# A minibinder against Campylobacter 2-isopropylmalate synthase

The binder covered a mostly helical surface of 2-isopropylmalate synthase from Campylobacter sp., where charged and polar side chains lay among exposed tyrosines. The target sequence used may be just one domain of the enzyme.

Target: MYKSSLERLKEISQKISAIFEICGDDIDASLSDEMIIQPAIMMHFISIYELFRGIQEQNDIEALSLFSKEETQTLYRIRNIALYEYEKIDFSMIKIAIESHLPKIRQNILMLN

Starting minibinder, 91 residues: MVTEEDVYEVLKTIDYSEFNYGDSDAFAEEAIKRLREAGYNIPEKDYPKIARALKDILFAVLDSDDDSLTIDSVSEDLEYPLKAIVKIINQ

Predicted complex (target, then binder):
């Protein structure tokens, strides 16, 4: 695993933690706040995907193995919603990512020591 | 006017098995070359934007669970990169 990938993974973990802090115990309320909270969450998703793309472009297979195909596809789709279809956000996909995908990704990164 | 289907048909001619994740710059160059050979206008100032959209297409294919390595297997994930490419060509 490249050092640059480890740095990107650390930043990904930090962005995931920021999303968790922002949402607290009420993801639905957080995603419903279109003026402040929702844009912050979506910017973090964009950042996570850009960091992940950096790992892909280095062809770091070991680092990429921390992400499932389903998680990768979901992150890509959320990034596209955030950039291109922002007014038509699909909260169900974003909620699944926050509740299921992000915790698994963060756990995998933290287990690297 | 160039359509998403027109761009898709050009990109379908590429052999995706020749490219891995680390080959994304080379893929973007090959794809731009083929689009220009098809007669589509791609100003140099827009290379960074179109290259990004093209790399999205490569990575969608590579991220797929389908070993066919074809853009047909990921057609549901191509709408936004195709829109971005078409917008540049038709400007």
């Amino acid at each position: 695993m490249y050092k640059s990938s480890l740095e990107r993974l650390k930043e990904i973990s930090q962005k995931i933690s920021a999303i968790f802090e922002i949402c607290g115990d009420d993801i639905d309320a957080s995603l419903s706040d279109e003026m402040i909270i929702q844009p912050a969450i979506m910017m973090h998703f964009i950042s996570i995907y850009e960091l992940f793309r950096g790992i892909q472009e280095q062809n770091d297979i070991e680092a990429l193995s921390l992400f499932s195909k389903e998680e990768t596809q979901t992150l890509y789709r959320i990034r596209n919603i955030a950039l291109y279809e922002y007014e038509k956000i699909d909260f169900s996909m974003i909620k699944i990512a926050i509740e299921s995908h992000l915790p698994k990704i963060r756990q995998n990164i933290l287990m690297l020591n | 006017m160039v359509t998403e289907e027109d761009v898709y048909e050009v990109l379908k001619t590429i052999d995706y098995s020749e490219f891995n994740y680390g080959d994304s710059d080379a893929f973007a160059e090959e794809a731009i070359k083929r689009l220009r050979e098809a007669g589509y206008n791609i100003p140099e100032k827009d290379y960074p934007k179109i290259a990004r959209a093209l790399k999205d297409i490569l990575f969608a294919v590579l991220d797929s669970d389908d070993d066919s390595l074809t853009i047909d297997s990921v057609s549901e994930d191509l709408e936004y990169p195709l829109k971005a490419i078409v917008k540049i060509i038709n400007q």

The binder's third helix lay against target Glu50, Arg53, Gln56 and Arg79, and its fourth against the stretch from target Tyr76 to Glu85. Binder loops reached target Asn59, Leu64 and Lys69.

All structures and outcomes here came from a model that predicts structure, and none was tested experimentally. Each mutant was built on the incumbent, the best design so far, and replaced it only if expected to help. Mutations always refer to the binder.

## The loops and the helices beside them

The first mutant, aspartate 65 to leucine with proline 81 to glutamate, was expected to hurt badly. Leu65 rested on target Lys69 as the aspartate had, and Glu81 gained a hydrogen bond to target Tyr76. However, binder Tyr80 lost its contact with target Asn80, and binder Arg52 moved near the like charge of target Arg53. Replacing the proline may have shifted the fourth helix.

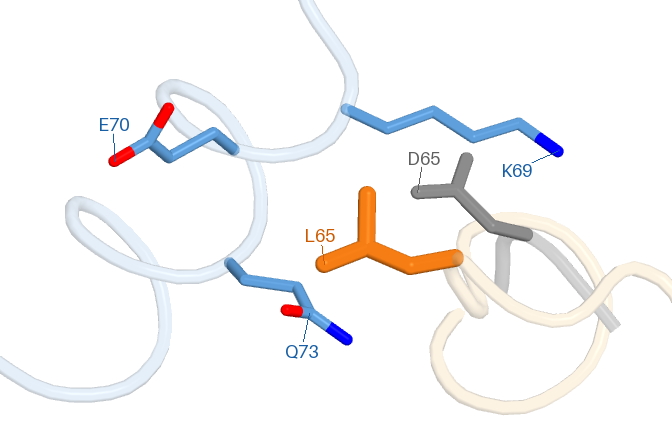
Aspartate 65 to leucine near target Lys69, Glu70 and Gln73, with the old side chain gray, the new one orange and target residues blue. The close-ups each come from a single predicted structure, whose polar contacts are dashed; only those that persist from model to model count as bonds in the text.

Asparagine 20 to glycine plus aspartate 56 to asparagine was also expected to do great harm, and the binder could not be placed reliably. Binder Asn20 had only grazed target Asn59, whereas Asp56 had formed salt bridges with target Arg53 and Arg79. Asparagine keeps the shape of aspartate without its charge, making those bridges the likelier loss.

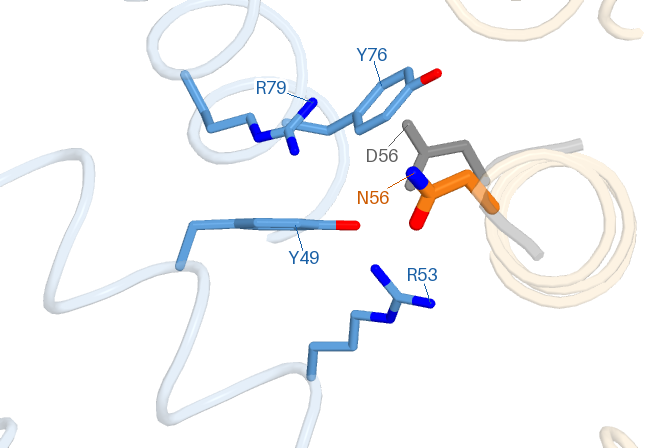
Aspartate 56 to asparagine among target Tyr49, Arg53, Tyr76 and Arg79.

For tyrosine 21 to phenylalanine with glycine 22 to alanine, a large setback was expected. Binder Tyr21 had lain against target Gln56, Asn59 and Leu64, but phenylalanine kept only Gln56. Ala22 skimmed the target much as glycine had. The loop may have needed the tyrosine hydroxyl, or the backbone freedom of glycine.

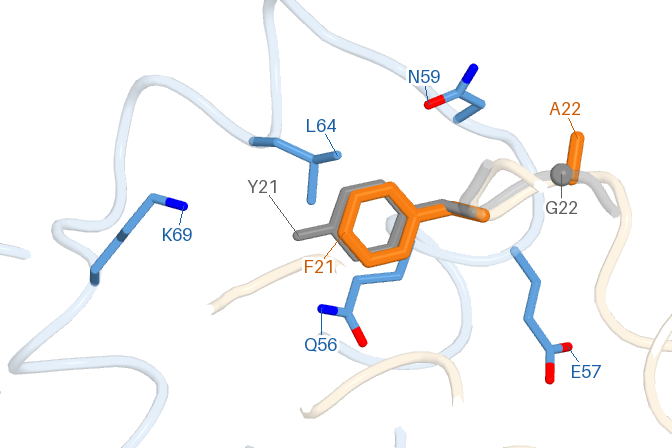
Tyrosine 21 to phenylalanine and glycine 22 to alanine near target Gln56, Glu57, Asn59 and Leu64.

Serine 24 to phenylalanine and tyrosine 80 to leucine were together expected to hurt severely. No dependable binding arrangement emerged. Binder Tyr80 had spread across target Asn80, Tyr84 and Glu85, a polar and aromatic patch that leucine would probably cover poorly. A bulky ring in place of Ser24, which just brushed target Glu57, could also have interfered.

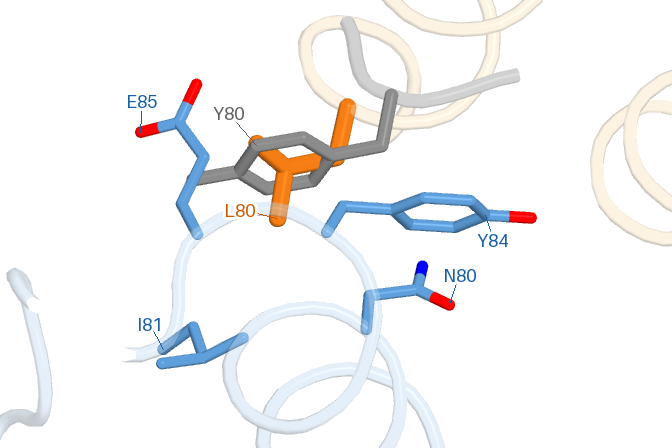
Tyrosine 80 to leucine beside target Asn80, Ile81, Tyr84 and Glu85.

Pairing asparagine 20 to leucine with lysine 55 to arginine was expected to hurt greatly, and again left the binder's position uncertain. Both original residues had been marginal, with binder Lys55 only just reaching target Arg53 and Glu57. Such faint contacts did not explain the result.

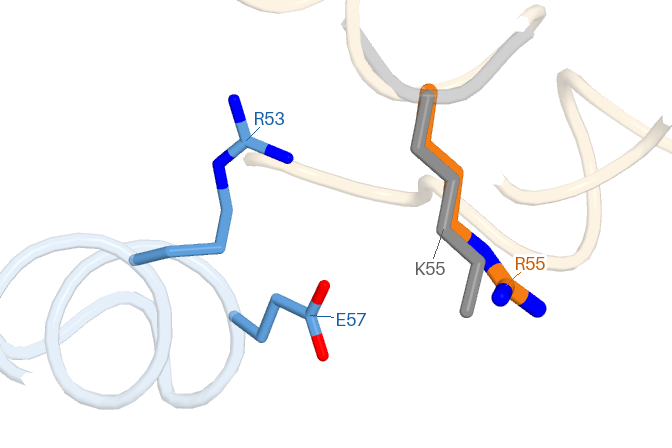
Lysine 55 to arginine near target Arg53 and Glu57.

Asparagine 20 to leucine, now with aspartate 65 to proline, was expected to hurt, though less drastically. Pro65 extended the contact with target Lys69 to Glu70 and Gln73. Leu20 had no stable partner, and binder Tyr21 traded its packing against target Gln56 and Asn59 for a backbone hydrogen bond to Asn59. The gain at one loop apparently failed to offset the disturbance at the other.

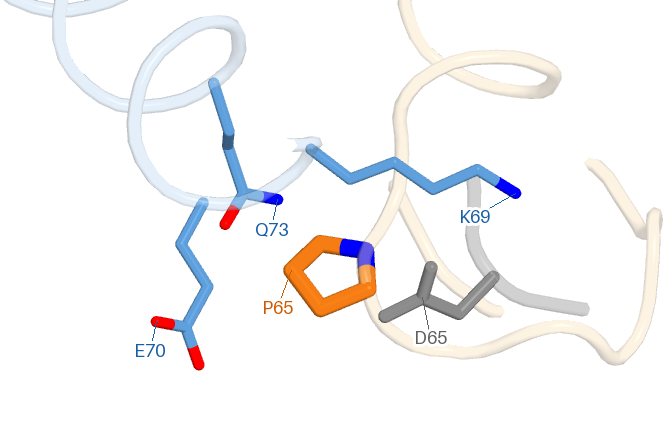
Aspartate 65 to proline beside target Lys69, Glu70 and Gln73.

Heavy damage was expected from serine 24 to glutamate with aspartate 65 to lysine. The model found no convincing placement. Judging from the old contacts, each mutation could have brought like charges together: binder Glu24 near target Glu57, and binder Lys65 near target Lys69.

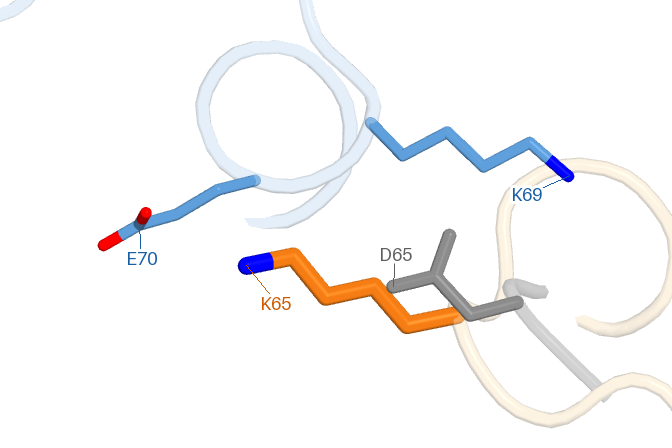
Aspartate 65 to lysine near target Lys69 and Glu70.

The mutant combining tyrosine 21 to phenylalanine with serine 24 to proline was expected to hurt a great deal, and its docking was unresolved. Phenylalanine had already accompanied poorer coverage of target Asn59 and Leu64, and proline may additionally have distorted the binder's second helix.

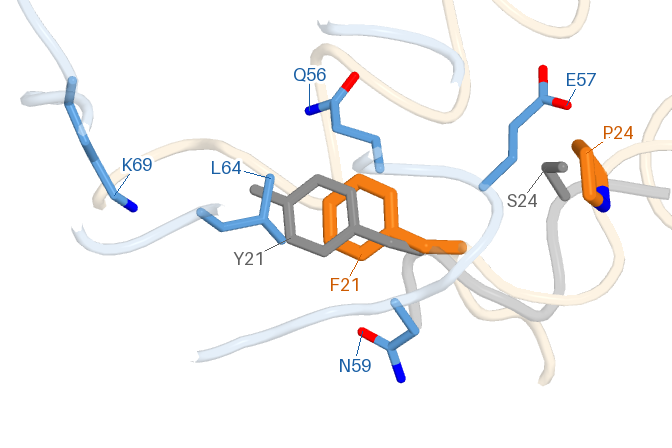
Tyrosine 21 to phenylalanine and serine 24 to proline near target Gln56, Glu57, Asn59 and Leu64.

## The fourth helix and the periphery

Asparagine 20 to arginine with aspartate 77 to threonine was expected to hurt substantially. Arg20 remained at the fringe of target Asn59. Binder Thr77 kept the backbone hydrogen bond to target Tyr76, but lost the aspartate's packing on that residue and its salt bridge with target Arg77. A neutral side chain seemed a poor partner for this arginine.

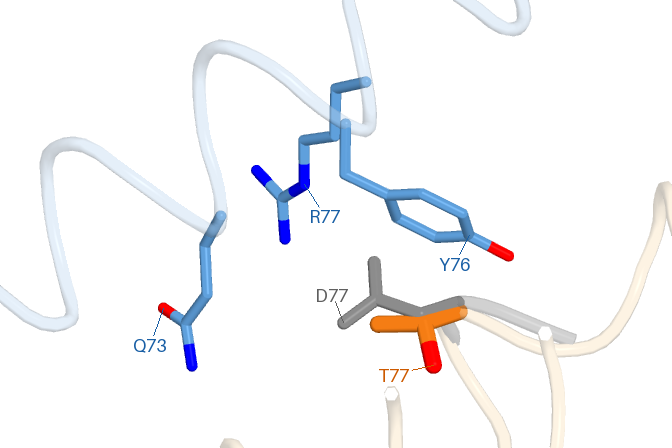
Aspartate 77 to threonine beside target Gln73, Tyr76 and Arg77.

Glutamate 5 to lysine with serine 68 to glutamate was expected to make little difference, so the starting design stayed the incumbent. Neither position held a lasting contact with the target, before or after. Binder Asp65 slipped off target Lys69, suggesting that this contact was dispensable.

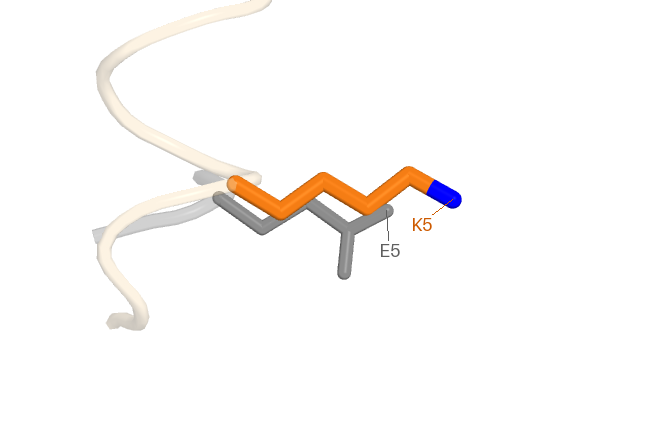
Glutamate 5 to lysine, with no target residue close enough to draw.

Leucine 78 to alanine with alanine 84 to glutamine was expected to help, and this mutant became the incumbent. Position 78 stayed out of the interface, while the longer binder Gln84 just reached target Tyr84. Binder Glu79 no longer sat near target Glu85, and binder Asp65 left target Lys69. A subtle adjustment of the helix may have eased repulsion between the glutamates, but neither mutation could be credited alone.

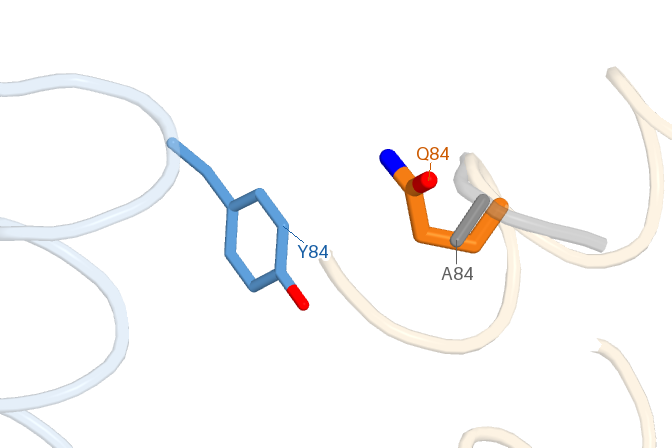
Alanine 84 to glutamine near target Tyr84.

## The third helix and its neighbors

With aspartate 63 to valine and aspartate 77 to tryptophan, the mutant was expected to hurt markedly. Binder Val63 gave up a hydrogen bond to target Gln56 and lay against Thr72 and Gln73. Binder Trp77 covered target Gln73, Tyr76 and Arg77 but could not keep the salt bridge, which passed to binder Glu76. As with threonine, losing the acid at position 77 was a plausible cause, despite the broader packing.

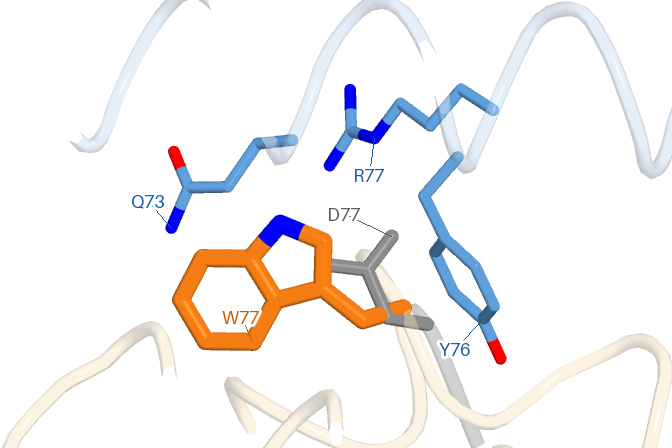
Aspartate 77 to tryptophan against target Gln73, Tyr76 and Arg77.

Arginine 52 to tyrosine with aspartate 63 to leucine was expected to help, and both were carried into a new incumbent. Binder Arg52 had paired with target Glu50 while sitting close to the positive Arg79. Tyr52 hydrogen-bonded to both, packed against them and target Arg53, and made a backbone hydrogen bond to Arg53. A neutral, polar ring plausibly suited these mixed charges better. Binder Leu63 lost the hydrogen bond to target Gln56 but nestled against Lys69, Thr72 and Gln73, and may have shared in the benefit.

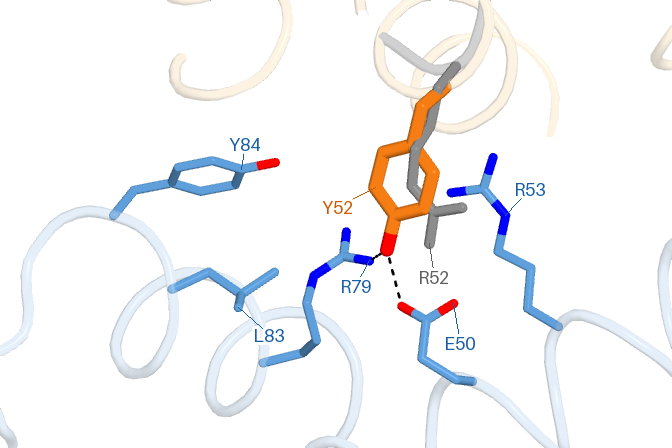
Arginine 52 to tyrosine beside target Glu50, Arg53 and Arg79.

Glycine 22 to arginine plus tyrosine 52 to alanine was expected to hurt sharply. Binder Arg22 reached target Asn59 and hydrogen-bonded to the backbone of target Gln58, but Ala52 lost all the tyrosine's contacts. Binder Tyr21 also came away from target Leu64, and binder Leu63 from target Gln73. The new loop contacts apparently could not compensate.

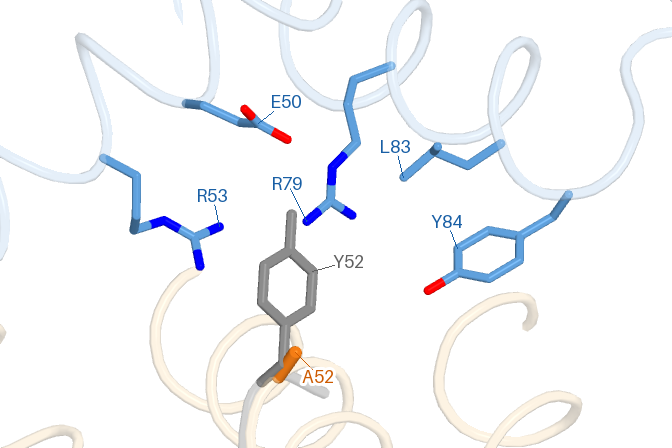
Tyrosine 52 to alanine near target Glu50, Arg53 and Arg79.

Serious harm was expected when tyrosine 52 to tryptophan was joined with aspartate 56 to glutamine. The complex had no trustworthy geometry. Tryptophan lacks the hydroxyl that could link target Glu50 and Arg79, and glutamine cannot form salt bridges with target Arg53 and Arg79. Either could have been responsible, though asparagine at position 56 had accompanied the same failure.

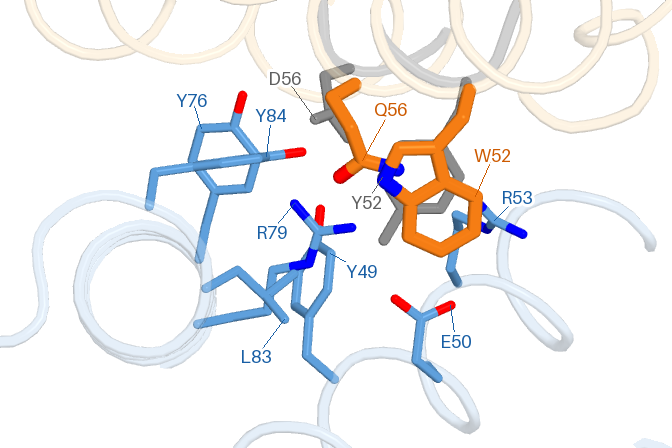
Tyrosine 52 to tryptophan and aspartate 56 to glutamine among target Glu50, Arg53, Tyr76 and Arg79.

Leucine 63 to threonine with lysine 83 to glutamate was expected to help, and the pair entered the incumbent. The smaller binder Thr63 touched only target Thr72. Binder Lys83, originally in a salt bridge with target Glu85, had by then been only brushing it, and Glu83 had no regular partner. The contacts shrank, and did not account for the gain.

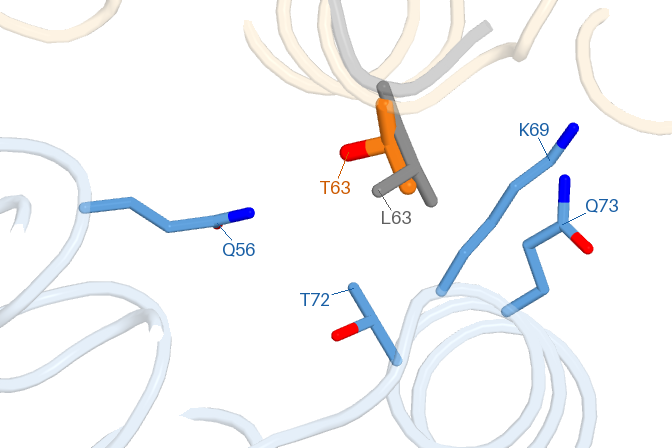
Leucine 63 to threonine near target Gln56, Lys69, Thr72 and Gln73.

Tyrosine 21 to leucine with tyrosine 52 to lysine was expected to hurt by a wide margin. Like phenylalanine, binder Leu21 kept only target Gln56. Binder Lys52 made a salt bridge with target Glu50 but abandoned Arg53 and Arg79. Binder Phe59 shifted from target Glu57 toward Tyr49, Phe52 and Tyr76, while binder Asn20 and Thr63 lost their contacts, suggesting that the binder had slid.

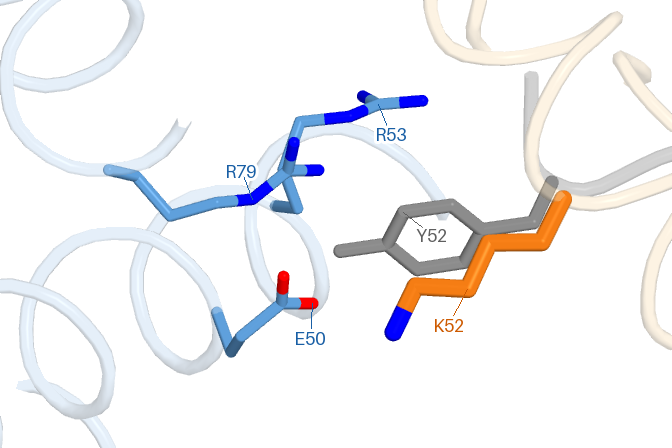
Tyrosine 52 to lysine near target Glu50, Arg53 and Arg79.

## The whole interface

The best design carried arginine 52 to tyrosine, aspartate 63 to threonine, leucine 78 to alanine, lysine 83 to glutamate and alanine 84 to glutamine. It was expected to be far better than the start, and its interface was modelled with confidence.

Final sequence: MVTEEDVYEVLKTIDYSEFNYGDSDAFAEEAIKRLREAGYNIPEKDYPKIAYALKDILFAVLTSDDDSLTIDSVSEDAEYPLEQIVKIINQ

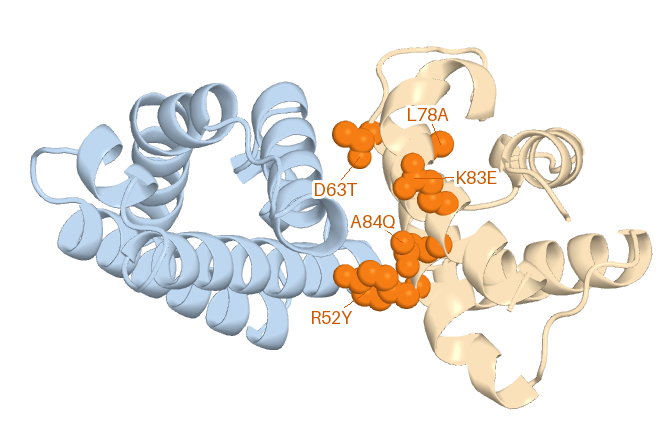
The final complex, with the target pale blue, the binder pale orange and side chains that differ from the start as orange spheres.

Because mutations came in pairs, preferences at single positions remained inferences. The predictions favored acids facing the target's arginines: binder Asp56 against Arg53 and Arg79, and binder Asp77 against Arg77, both also resting on target Tyr76. They favored tyrosines on the mixed polar patches: binder Tyr52 between target Glu50 and Arg79, Tyr21 over target Gln56, Asn59 and Leu64, and Tyr80 across target Asn80, Tyr84 and Glu85. Binder Phe59, never mutated, covered target Arg53, Gln56 and Glu57.

There was more latitude at binder position 63, where leucine and threonine each appeared in an improved design, and glutamine at binder position 84 was accommodated against target Tyr84. The predictions argued against neutralizing either key aspartate, replacing those tyrosines even with other aromatics, or placing like charges close together. They also disfavored the changes tried in the binder's segment from Asn20 to Ser24, and extra packing gained at the cost of a well-matched charge.